Biochemist: The target is Antibiotic biosynthesis monooxygenase, from Bacteria, and the binder is a nanobody.
Target sequence: MTFWSMLTTKVDADAAASTIDVFVKRRCIEESAETIPGFRHGQLLQSTEDPGVLCVLCSWDDKASYQQWLDSPLRAAQFPDLQGINASDLVTGMFETVHDVAKP
Starting nanobody: QVQLQESGGGLVQAGGSLRLSCAASGTIDRVRTMGWYRQAPGKEREFVAAISLVGEAKYADSVKGRFTISRDNAKNTVYLQMNSLKPEDTAVYYCAVDLEPSRGEAFFFYWGQGTQVTVSS

Modelled complex:
Amino acid sequence: MTFWSMLTTKVDADAAASTIDVFVKRRCIEESAETIPGFRHGQLLQSTEDPGVLCVLCSWDDKASYQQWLDSPLRAAQFPDLQGINASDLVTGMFETVHDVAKP
Amino acid sequence: QVQLQESGGGLVQAGGSLRLSCAASGTIDRVRTMGWYRQAPGKEREFVAAISLVGEAKYADSVKGRFTISRDNAKNTVYLQMNSLKPEDTAVYYCAVDLEPSRGEAFFFYWGQGTQVTVSS
Repeated sequence: MTFWSMLTTKVDADAAASTIDVFVKRRCIEESAETIPGFRHGQLLQSTEDPGVLCVLCSWDDKASYQQWLDSPLRAAQFPDLQGINASDLVTGMFETVHDVAKP
Repeated sequence: QVQLQESGGGLVQAGGSLRLSCAASGTIDRVRTMGWYRQAPGKEREFVAAISLVGEAKYADSVKGRFTISRDNAKNTVYLQMNSLKPEDTAVYYCAVDLEPSRGEAFFFYWGQGTQVTVSS
């Protein structure tokens, strides 16, 4: 079963573009993909209704794979480069796929 | 709320040693990664070292071989042993902790107030 992580944060709408740029340039998702064998896919999403709402959505082989990323000192090494992002509004979610439909 | 208490900073001559410690207290479910960061005057804050709950450590290249991170999980305390100190190590050193919420709620990442380390030539 695919395991999913969802991290949602809110920044000022006028800071959204710079926040995205910092996140992408730091290669935050790429680093997890490169270091965690059970990483599958990751996206940085921006709300079309509120440009300040950003979401990191990733999929993993299982919960243990995501836990391996959470426990990684490499993740901790990202934080100084992300200082401009308001982490106090960060909301996380963890999900398992319980029904899967793919367009043929 | 989480409180971080840093100690062990000070003035030391080049080649000397210091040991930093940082204890986390307050409303704590589980402390995952603990780490040290530093900021020299006129520079951005940079990563120094981090240690996972199971003791896996990562170091910045500039400190490998000279600094050792360790933790005492019973006390929620992280240590940084700094040997062979150089003037370039002069900075405010910040402790940071990553907490796992008990029910998978929002991630909580907390910074300490910092402790000054000054290395004279």
Residues are numbered straight along each chain, not by an antibody scheme. The structures and the direction of every binding change are computed predictions, not confirmed by measurement. The first trial makes three mutations in the nanobody: arginine 32 to glutamate in CDR1, lysine 58 to leucine in CDR2 and phenylalanine 109 to alanine in CDR3. How does it fare?

Structural biologist: Predicted binding is weaker, so the starting nanobody remains the best design so far. There, Arg32 lies against target Leu70, Lys58 against Pro73 and Leu74, and Phe109 against Phe79. The variant has no reliably modelled position, so its new contacts cannot be read. Alanine's small side chain probably covers less of Phe79, but the three mutations cannot be separated.

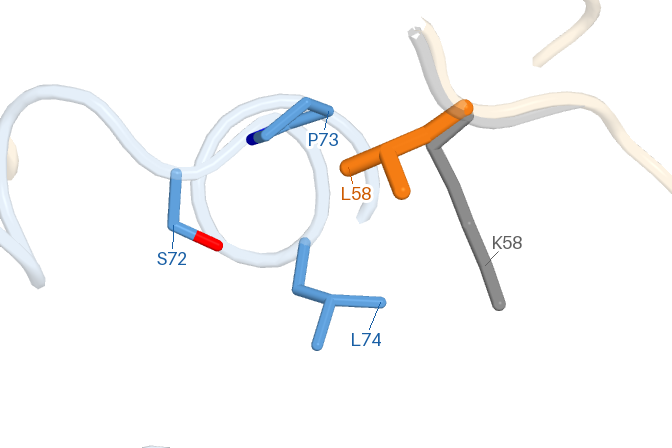
Close-up of lysine 58 to leucine, the variant laid onto the earlier design's pose, with the old side chain gray, the new one orange and target residues Ser72, Pro73 and Leu74 blue. In every panel, a dashed line is a polar contact in that particular model; the text counts only contacts that most of the models share.

Biochemist: The next trial combines arginine 30 to isoleucine and arginine 32 to glutamate, both in CDR1, with serine 52 to arginine in CDR2.

Structural biologist: This one is also predicted to bind more weakly, and nothing is carried forward. Arg30 only grazes target Gln67, and Ser52 only brushes Asp71 and Pro73. Arg32 does more, resting on Leu70 although its positive charge is close to that of Arg75. Glutamate would remove that like-charge pairing, yet the trial still loses. With no dependable pose, the contacts don't explain why.

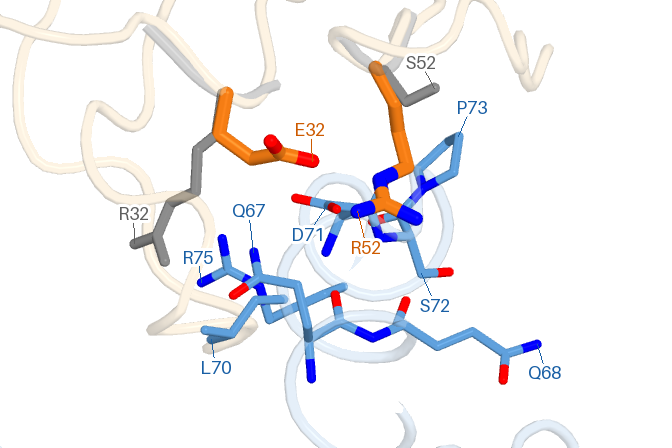
Close-up of serine 52 to arginine and arginine 32 to glutamate, the variant laid onto the earlier design's pose, near target residues Gln67, Leu70, Asp71, Pro73 and Arg75.

Biochemist: Now arginine 32 becomes methionine, and serine 52 becomes tyrosine.

Structural biologist: Weaker again, by prediction, and the starting nanobody stays in front. Methionine is nonpolar and could in principle suit Leu70, while tyrosine is far larger than the serine that lightly meets Asp71 and Pro73. Perhaps that bulk is hard to fit, but the prediction places neither new side chain with confidence.

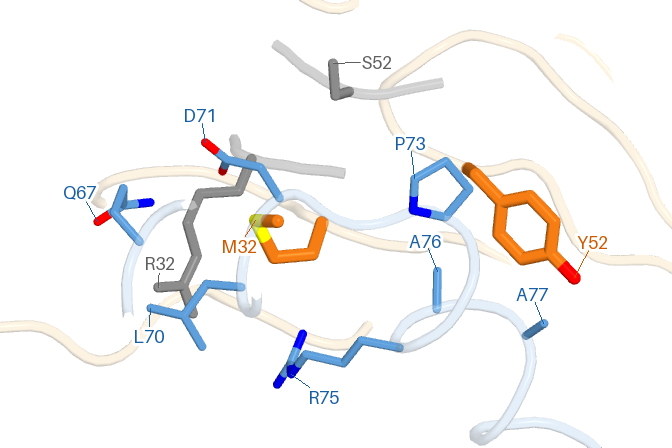
Close-up of arginine 32 to methionine and serine 52 to tyrosine, with target residues including Leu70, Asp71, Pro73 and Arg75.

Biochemist: The following trial has two changes to leucine: arginine 30 in CDR1 and phenylalanine 109 in CDR3.

Structural biologist: The pair weakens predicted binding, so both are dropped. Phe109 sits against target Phe79, whereas Arg30 has only a slight contact with Gln67. Leucine is nonpolar but lacks an aromatic ring, which may cost some contact with Phe79. That remains tentative, because the variant's placement is uncertain and Arg30 changed too.

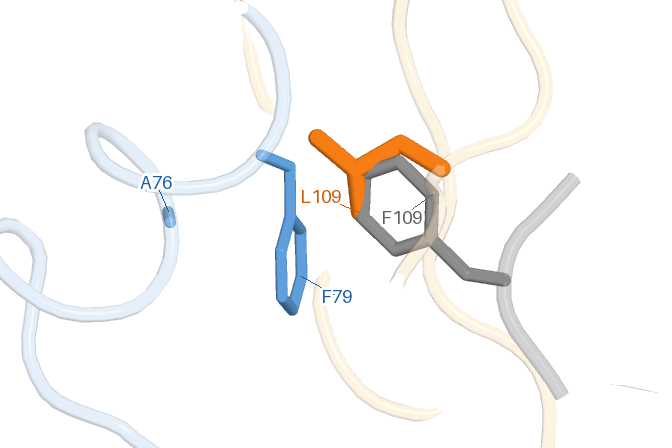
Close-up of phenylalanine 109 to leucine, with target residues Ala76 and Phe79.

Biochemist: Next come alanine 50 to glycine and glutamate 56 to aspartate in CDR2, with phenylalanine 107 to tyrosine in CDR3.

Structural biologist: Predicted binding is weaker, and the best design so far is unchanged. Ala50 and Glu56 both touch target Pro73, and Phe107 lies against Leu7, Leu70 and Thr92. Glycine and aspartate are smaller than the residues they replace, so contact with Pro73 may shrink. No trustworthy pose shows which mutation matters.

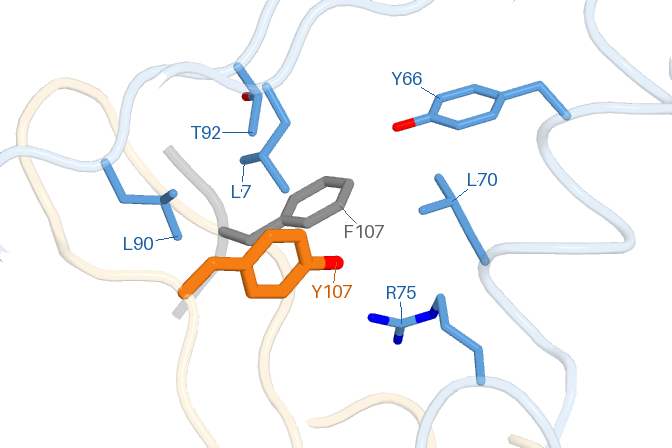
Close-up of phenylalanine 107 to tyrosine, with target residues including Leu7, Leu70, Leu90 and Thr92.

Biochemist: Two CDR3 mutations follow: aspartate 98 to glutamate and phenylalanine 107 to leucine.

Structural biologist: The prediction is for weaker binding, and neither is kept. Asp98 forms a salt bridge with target Arg75, while Phe107 has its nonpolar contacts with Leu7, Leu70 and Thr92. Glutamate keeps the negative charge but is longer, so it may not fit the same space. The model gives no firm position to test that, and leucine 107 could equally be responsible.

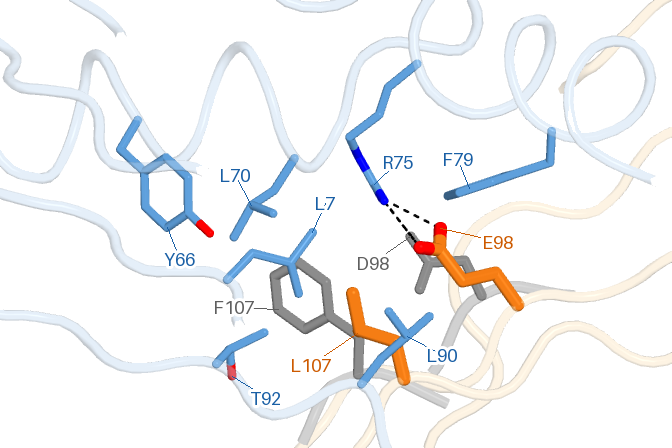
Close-up of phenylalanine 107 to leucine and aspartate 98 to glutamate, with target residues including Leu70, Arg75, Phe79 and Thr92.

Biochemist: In CDR1, arginine 30 now changes to isoleucine and arginine 32 to asparagine.

Structural biologist: Predicted binding is again weaker, leaving the starting nanobody as the reference. Arg30 contributes little beyond a light touch on Gln67. Arg32 covers Leu70, and the shorter asparagine probably covers less of it. The variant's pose is too uncertain to confirm this or to divide the loss between the two.

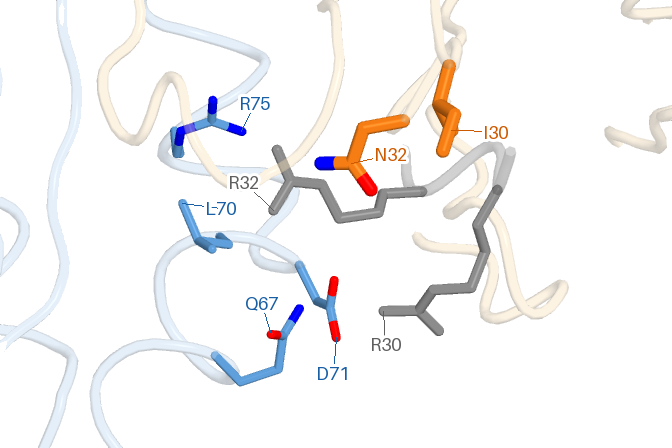
Close-up of arginine 32 to asparagine and arginine 30 to isoleucine, with target residues Gln67, Leu70, Asp71 and Arg75.

Biochemist: What if arginine 32 to asparagine is combined with serine 52 to tryptophan?

Structural biologist: That combination is weaker too, by prediction, and is not adopted. Asparagine replaces the arginine resting on Leu70, while tryptophan puts a very large aromatic group where Ser52 just reaches Asp71 and Pro73. Crowding is a possible reason, but there is no confident model of the new contacts.

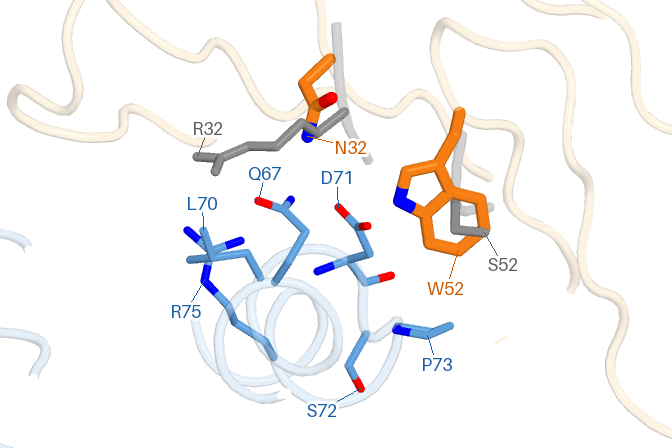
Close-up of arginine 32 to asparagine and serine 52 to tryptophan, with target residues including Leu70, Asp71, Pro73 and Arg75.

Biochemist: The next trial has a single mutation, phenylalanine 109 to isoleucine.

Structural biologist: Predicted binding is much stronger, and isoleucine 109 is carried forward. It still sits against target Phe79, as phenylalanine did. Asp98 now touches Phe79 as well, Thr33 meets Asp71, and the backbones of Ala106 and target Leu90 hydrogen-bond. The smaller isoleucine may let the surrounding loop settle closer while staying nonpolar. The contacts do not explain why leucine, tried alongside another mutation, did not do the same.

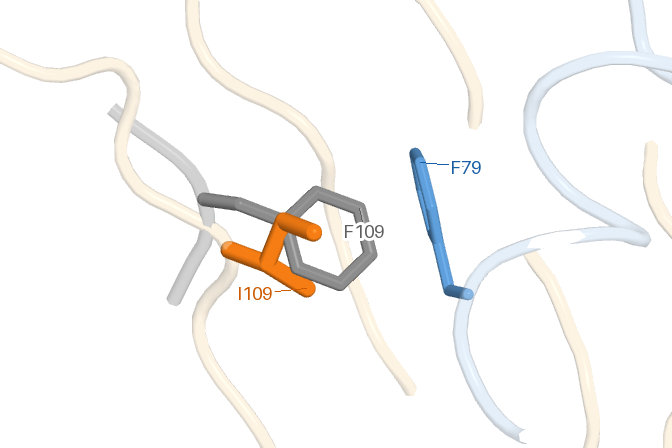
Close-up of phenylalanine 109 to isoleucine, with target residue Phe79.

Biochemist: On that design, threonine 33 becomes isoleucine, lysine 58 leucine and glutamate 105 glutamine.

Structural biologist: Predicted binding is stronger, and all three join the best design so far. Ile33 reaches Ser72 and Ala76 as well as the Asp71 that Thr33 already touched. Leu58 keeps lysine's contacts with Pro73 and Leu74, while Gln105 has only a faint contact with Thr92. Tyr37 and Trp111 gain contact with Phe79, and Trp111 also meets Gln83. Ala106 loses its packing and backbone hydrogen bond with Leu90. Isoleucine's larger nonpolar surface plausibly helps, but the gain belongs to the set.

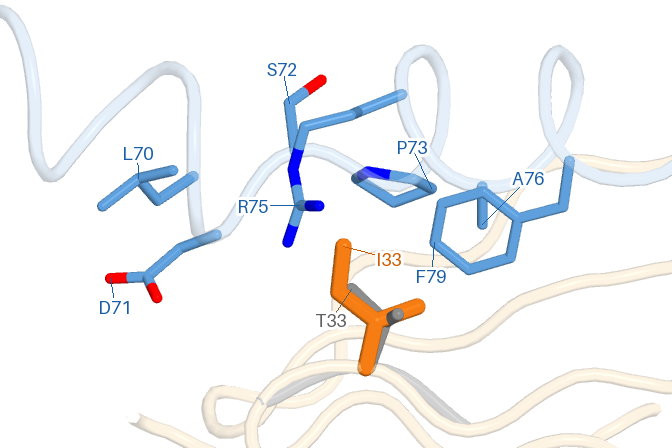
Close-up of threonine 33 to isoleucine, with target residues including Asp71, Ser72, Ala76 and Phe79.

Biochemist: Two CDR2 mutations come next: serine 52 to asparagine and alanine 57 to threonine.

Structural biologist: Together they make predicted binding stronger, and both are retained. Ser52 was resting on Pro73; the side chain of Asn52 instead hydrogen-bonds to the backbone of Asp71. Thr57 gains a slight touch on Pro73 where alanine had no steady contact, while Ile33 gives up Ser72. Asparagine's polar amide probably suits this exposed backbone, though its effect is not isolated from threonine's.

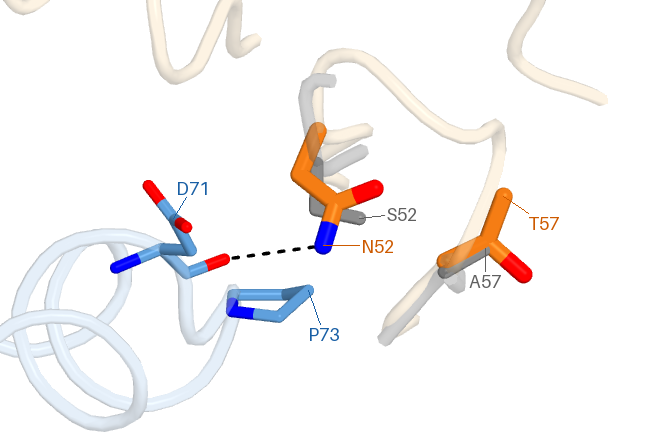
Close-up of serine 52 to asparagine and alanine 57 to threonine, with target residues Asp71 and Pro73.

Biochemist: Then alanine 106 in CDR3 changes to isoleucine, alone.

Structural biologist: Predicted binding is about the same, so alanine stays. Ala106 makes light contact with target Leu90; Ile106 adds only glancing contacts with Ala87 and Ser88. The extra nonpolar bulk seems to find no firm place to rest.

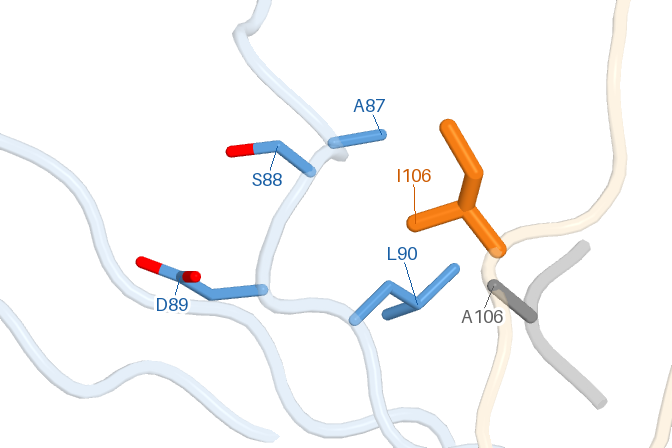
Close-up of alanine 106 to isoleucine, with target residues Ala87, Ser88, Asp89 and Leu90.

Biochemist: Another single mutation: arginine 32 to valine.

Structural biologist: Predicted binding is much weaker, and arginine is kept. Val32 gives up Leu70 and lies against Asp71 instead. Phe107 moves from Leu90 to Leu70, Gln105 loses a backbone hydrogen bond to Thr92, and Trp111 loses Phe79. Valine is probably too short to replace arginine's reach across Leu70, a benefit that seems to outweigh the nearby positive charge of Arg75.

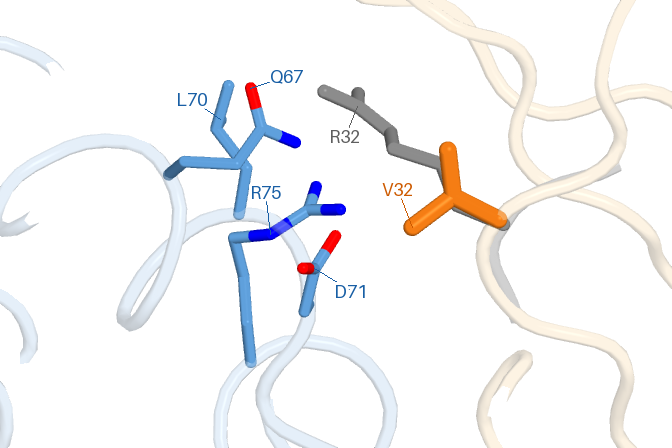
Close-up of arginine 32 to valine, with target residues Gln67, Leu70, Asp71 and Arg75.

Biochemist: In CDR2, alanine 50 now becomes isoleucine and asparagine 52 becomes arginine.

Structural biologist: This pair is predicted to bind much more weakly, and neither is accepted. Ala50 lies against Pro73, and the side chain of Asn52 holds the backbone of Asp71. Both replacements are larger, so crowding is a plausible cause. Their actual contacts are unknown because the variant lacks a dependable pose.

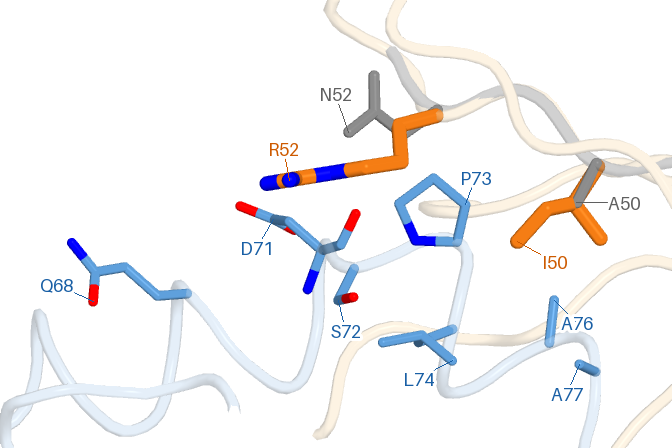
Close-up of alanine 50 to isoleucine and asparagine 52 to arginine, the variant laid onto the earlier design's pose, with target residues including Asp71, Ser72, Pro73 and Leu74.

Biochemist: Three neighbours in CDR3 change next: alanine 106 to glutamate, phenylalanine 107 to glutamate and phenylalanine 108 to glutamine.

Structural biologist: Predicted binding is stronger, and all three are carried forward. The side chain of Glu106 hydrogen-bonds to the backbone of Asp89, despite the like charge of that residue. Phe107 had packed on Arg75 and Leu90; Glu107 stays on Leu90, pairs with its backbone and hydrogen-bonds to Thr92. Residue 108 has no steady target contact either way. Arg30 gains a salt bridge with Asp71, while Gln105 loses its backbone hydrogen bond to Thr92 and Trp111 leaves Pro80. The likely advantage is polar side chains that can bond where alanine and phenylalanine could not.

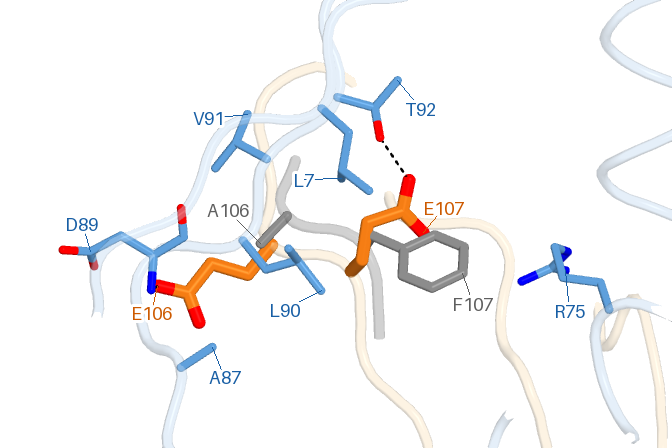
Close-up of phenylalanine 107 to glutamate and alanine 106 to glutamate, with target residues including Arg75, Asp89, Leu90 and Thr92.

Biochemist: From there, asparagine 52 changes to glutamine, threonine 57 to glycine and glutamate 106 to leucine.

Structural biologist: Predicted binding is much weaker, so all three are rejected. Gln52 merely skims Asp71, Ser72 and Pro73 without asparagine's hydrogen bond, and Gly57 loses threonine's faint contact. Leu106 packs on Asp89 and Leu90, but its nonpolar side chain cannot hydrogen-bond to the backbone of Asp89. The salt bridge between Arg30 and Asp71 also disappears, although Ile33 regains Ser72. Lost polar bonds are the likeliest reason, with no single mutation to blame.

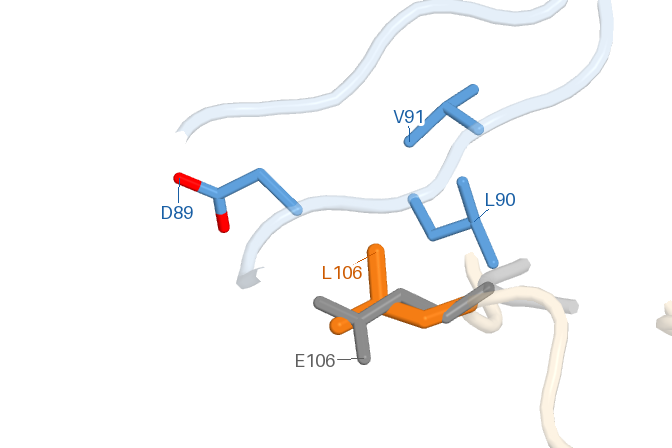
Close-up of glutamate 106 to leucine, with target residues Asp89, Leu90 and Val91.

Biochemist: Another trial pairs asparagine 52 to leucine and threonine 57 to glycine with glutamate 100 to aspartate in CDR3.

Structural biologist: Predicted binding is much weaker here as well, and the best design so far stands. Leucine cannot make the side-chain hydrogen bond that Asn52 makes to the backbone of Asp71, which may account for part of the loss. Thr57 barely meets Pro73, and Glu100 has no steady target contact. The variant's own contacts cannot be modelled reliably.

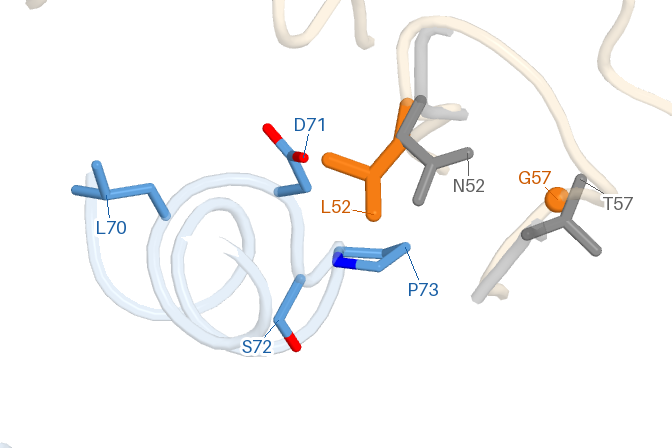
Close-up of asparagine 52 to leucine and threonine 57 to glycine, the variant laid onto the earlier design's pose, with target residues Leu70, Asp71, Ser72 and Pro73.

Biochemist: Next are arginine 30 to serine, arginine 32 to asparagine and glutamate 107 to phenylalanine.

Structural biologist: Predicted binding is weaker, and none is carried forward. Ser30 cannot form arginine's salt bridge with Asp71. Asn32 trades packing on Leu70 for a side-chain hydrogen bond to its backbone. Phe107 packs on Leu70 but loses glutamate's bonds to Leu90 and Thr92. Gln105 regains its backbone bond to Thr92, while Glu106 loses its bond to the backbone of Asp89 and Ile33 leaves Ala76. The losses of charge pairing and polar bonding probably outweigh the gains, but the three mutations remain entangled.

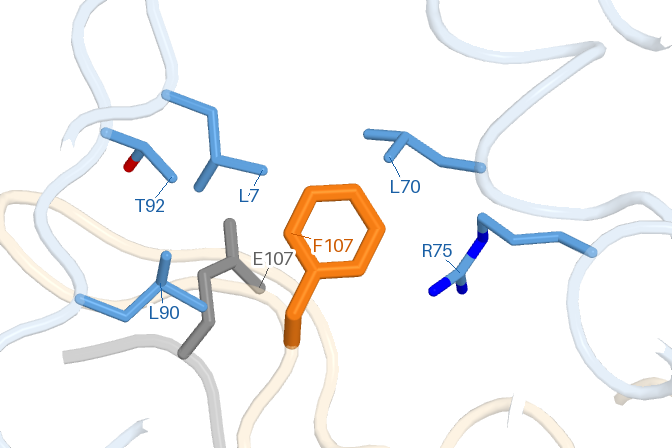
Close-up of glutamate 107 to phenylalanine, with target residues Leu7, Leu70, Arg75, Leu90 and Thr92.

Biochemist: And isoleucine 33 to phenylalanine, alanine 50 to leucine and aspartate 98 to asparagine?

Structural biologist: Predicted binding is much weaker, and all three are discarded. Ile33 rests on Asp71 and Ala76, Ala50 on Pro73, and Asp98 pairs with Arg75 while touching Phe79. Asparagine has no charge with which to keep that salt bridge, a plausible part of the loss. The larger side chains at 33 and 50 may also crowd the site, but no confident pose separates these effects.

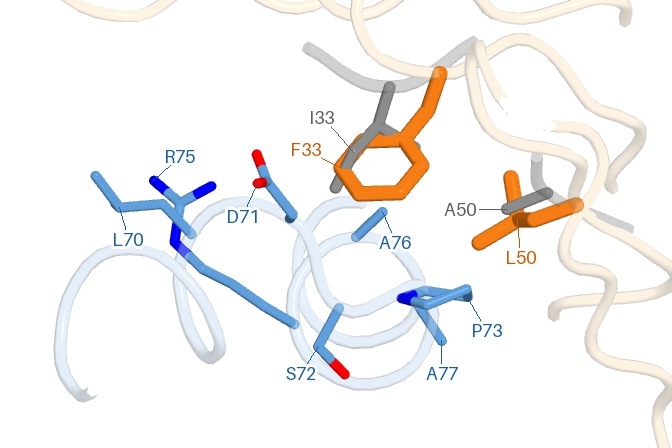
Close-up of isoleucine 33 to phenylalanine and alanine 50 to leucine, with target residues including Asp71, Pro73, Arg75 and Ala76.

Biochemist: Which design is best overall?

Structural biologist: It is the one carrying isoleucine 109, isoleucine 33, leucine 58, glutamine 105, asparagine 52, threonine 57, glutamates 106 and 107, and glutamine 108. Its predicted binding is much stronger than that of the starting nanobody.
Final nanobody: QVQLQESGGGLVQAGGSLRLSCAASGTIDRVRIMGWYRQAPGKEREFVAAINLVGETLYADSVKGRFTISRDNAKNTVYLQMNSLKPEDTAVYYCAVDLEPSRGQEEQIYWGQGTQVTVSS

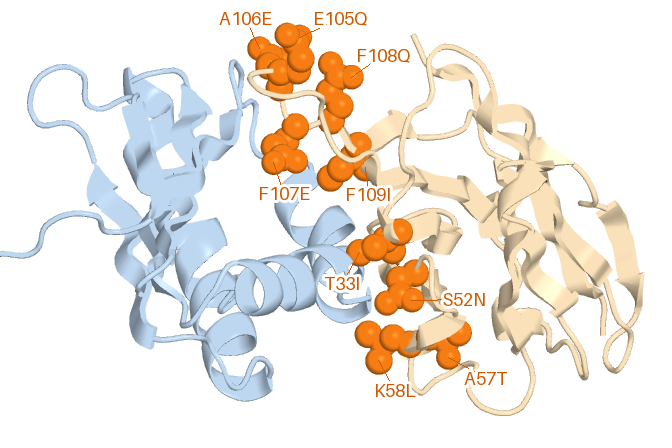
The whole final complex, with the target pale blue, the binder pale orange and the side chains that differ from the start shown as orange spheres.

Biochemist: What does this target want from a binder?

Structural biologist: The predictions favor a nonpolar centre held in place by charged and polar contacts. At binder position 109, isoleucine against target Phe79 has the clearest support, since it was tested alone. At 33, isoleucine suits Asp71 and Ala76, and at 58 leucine suits Pro73 and Leu74, though these two arrived together.

Arginine 32 is worth keeping for its reach over Leu70: valine alone was much worse, and glutamate, methionine and asparagine never helped in combinations. Aspartate 98 is favored opposite Arg75; glutamate and asparagine both appeared in losing sets, so the warning against them is less certain. Arginine 30 becomes useful once it pairs with Asp71.

Position 52 favors asparagine, whose side chain bonds to the backbone of Asp71. Glutamine, leucine and arginine there all came with losses, but never alone. Alanine 50 should probably stay small without becoming glycine, again judging from combined mutations. At 106 and 107, glutamates offer polar bonds to Asp89, Leu90 and Thr92; isoleucine at 106 brought no clear change, and returning 107 to phenylalanine accompanied a loss.

So the predictions advise against shortening Arg32, giving up the charge on Asp98, crowding positions 50 and 52, or replacing useful polar bonds with nonpolar bulk.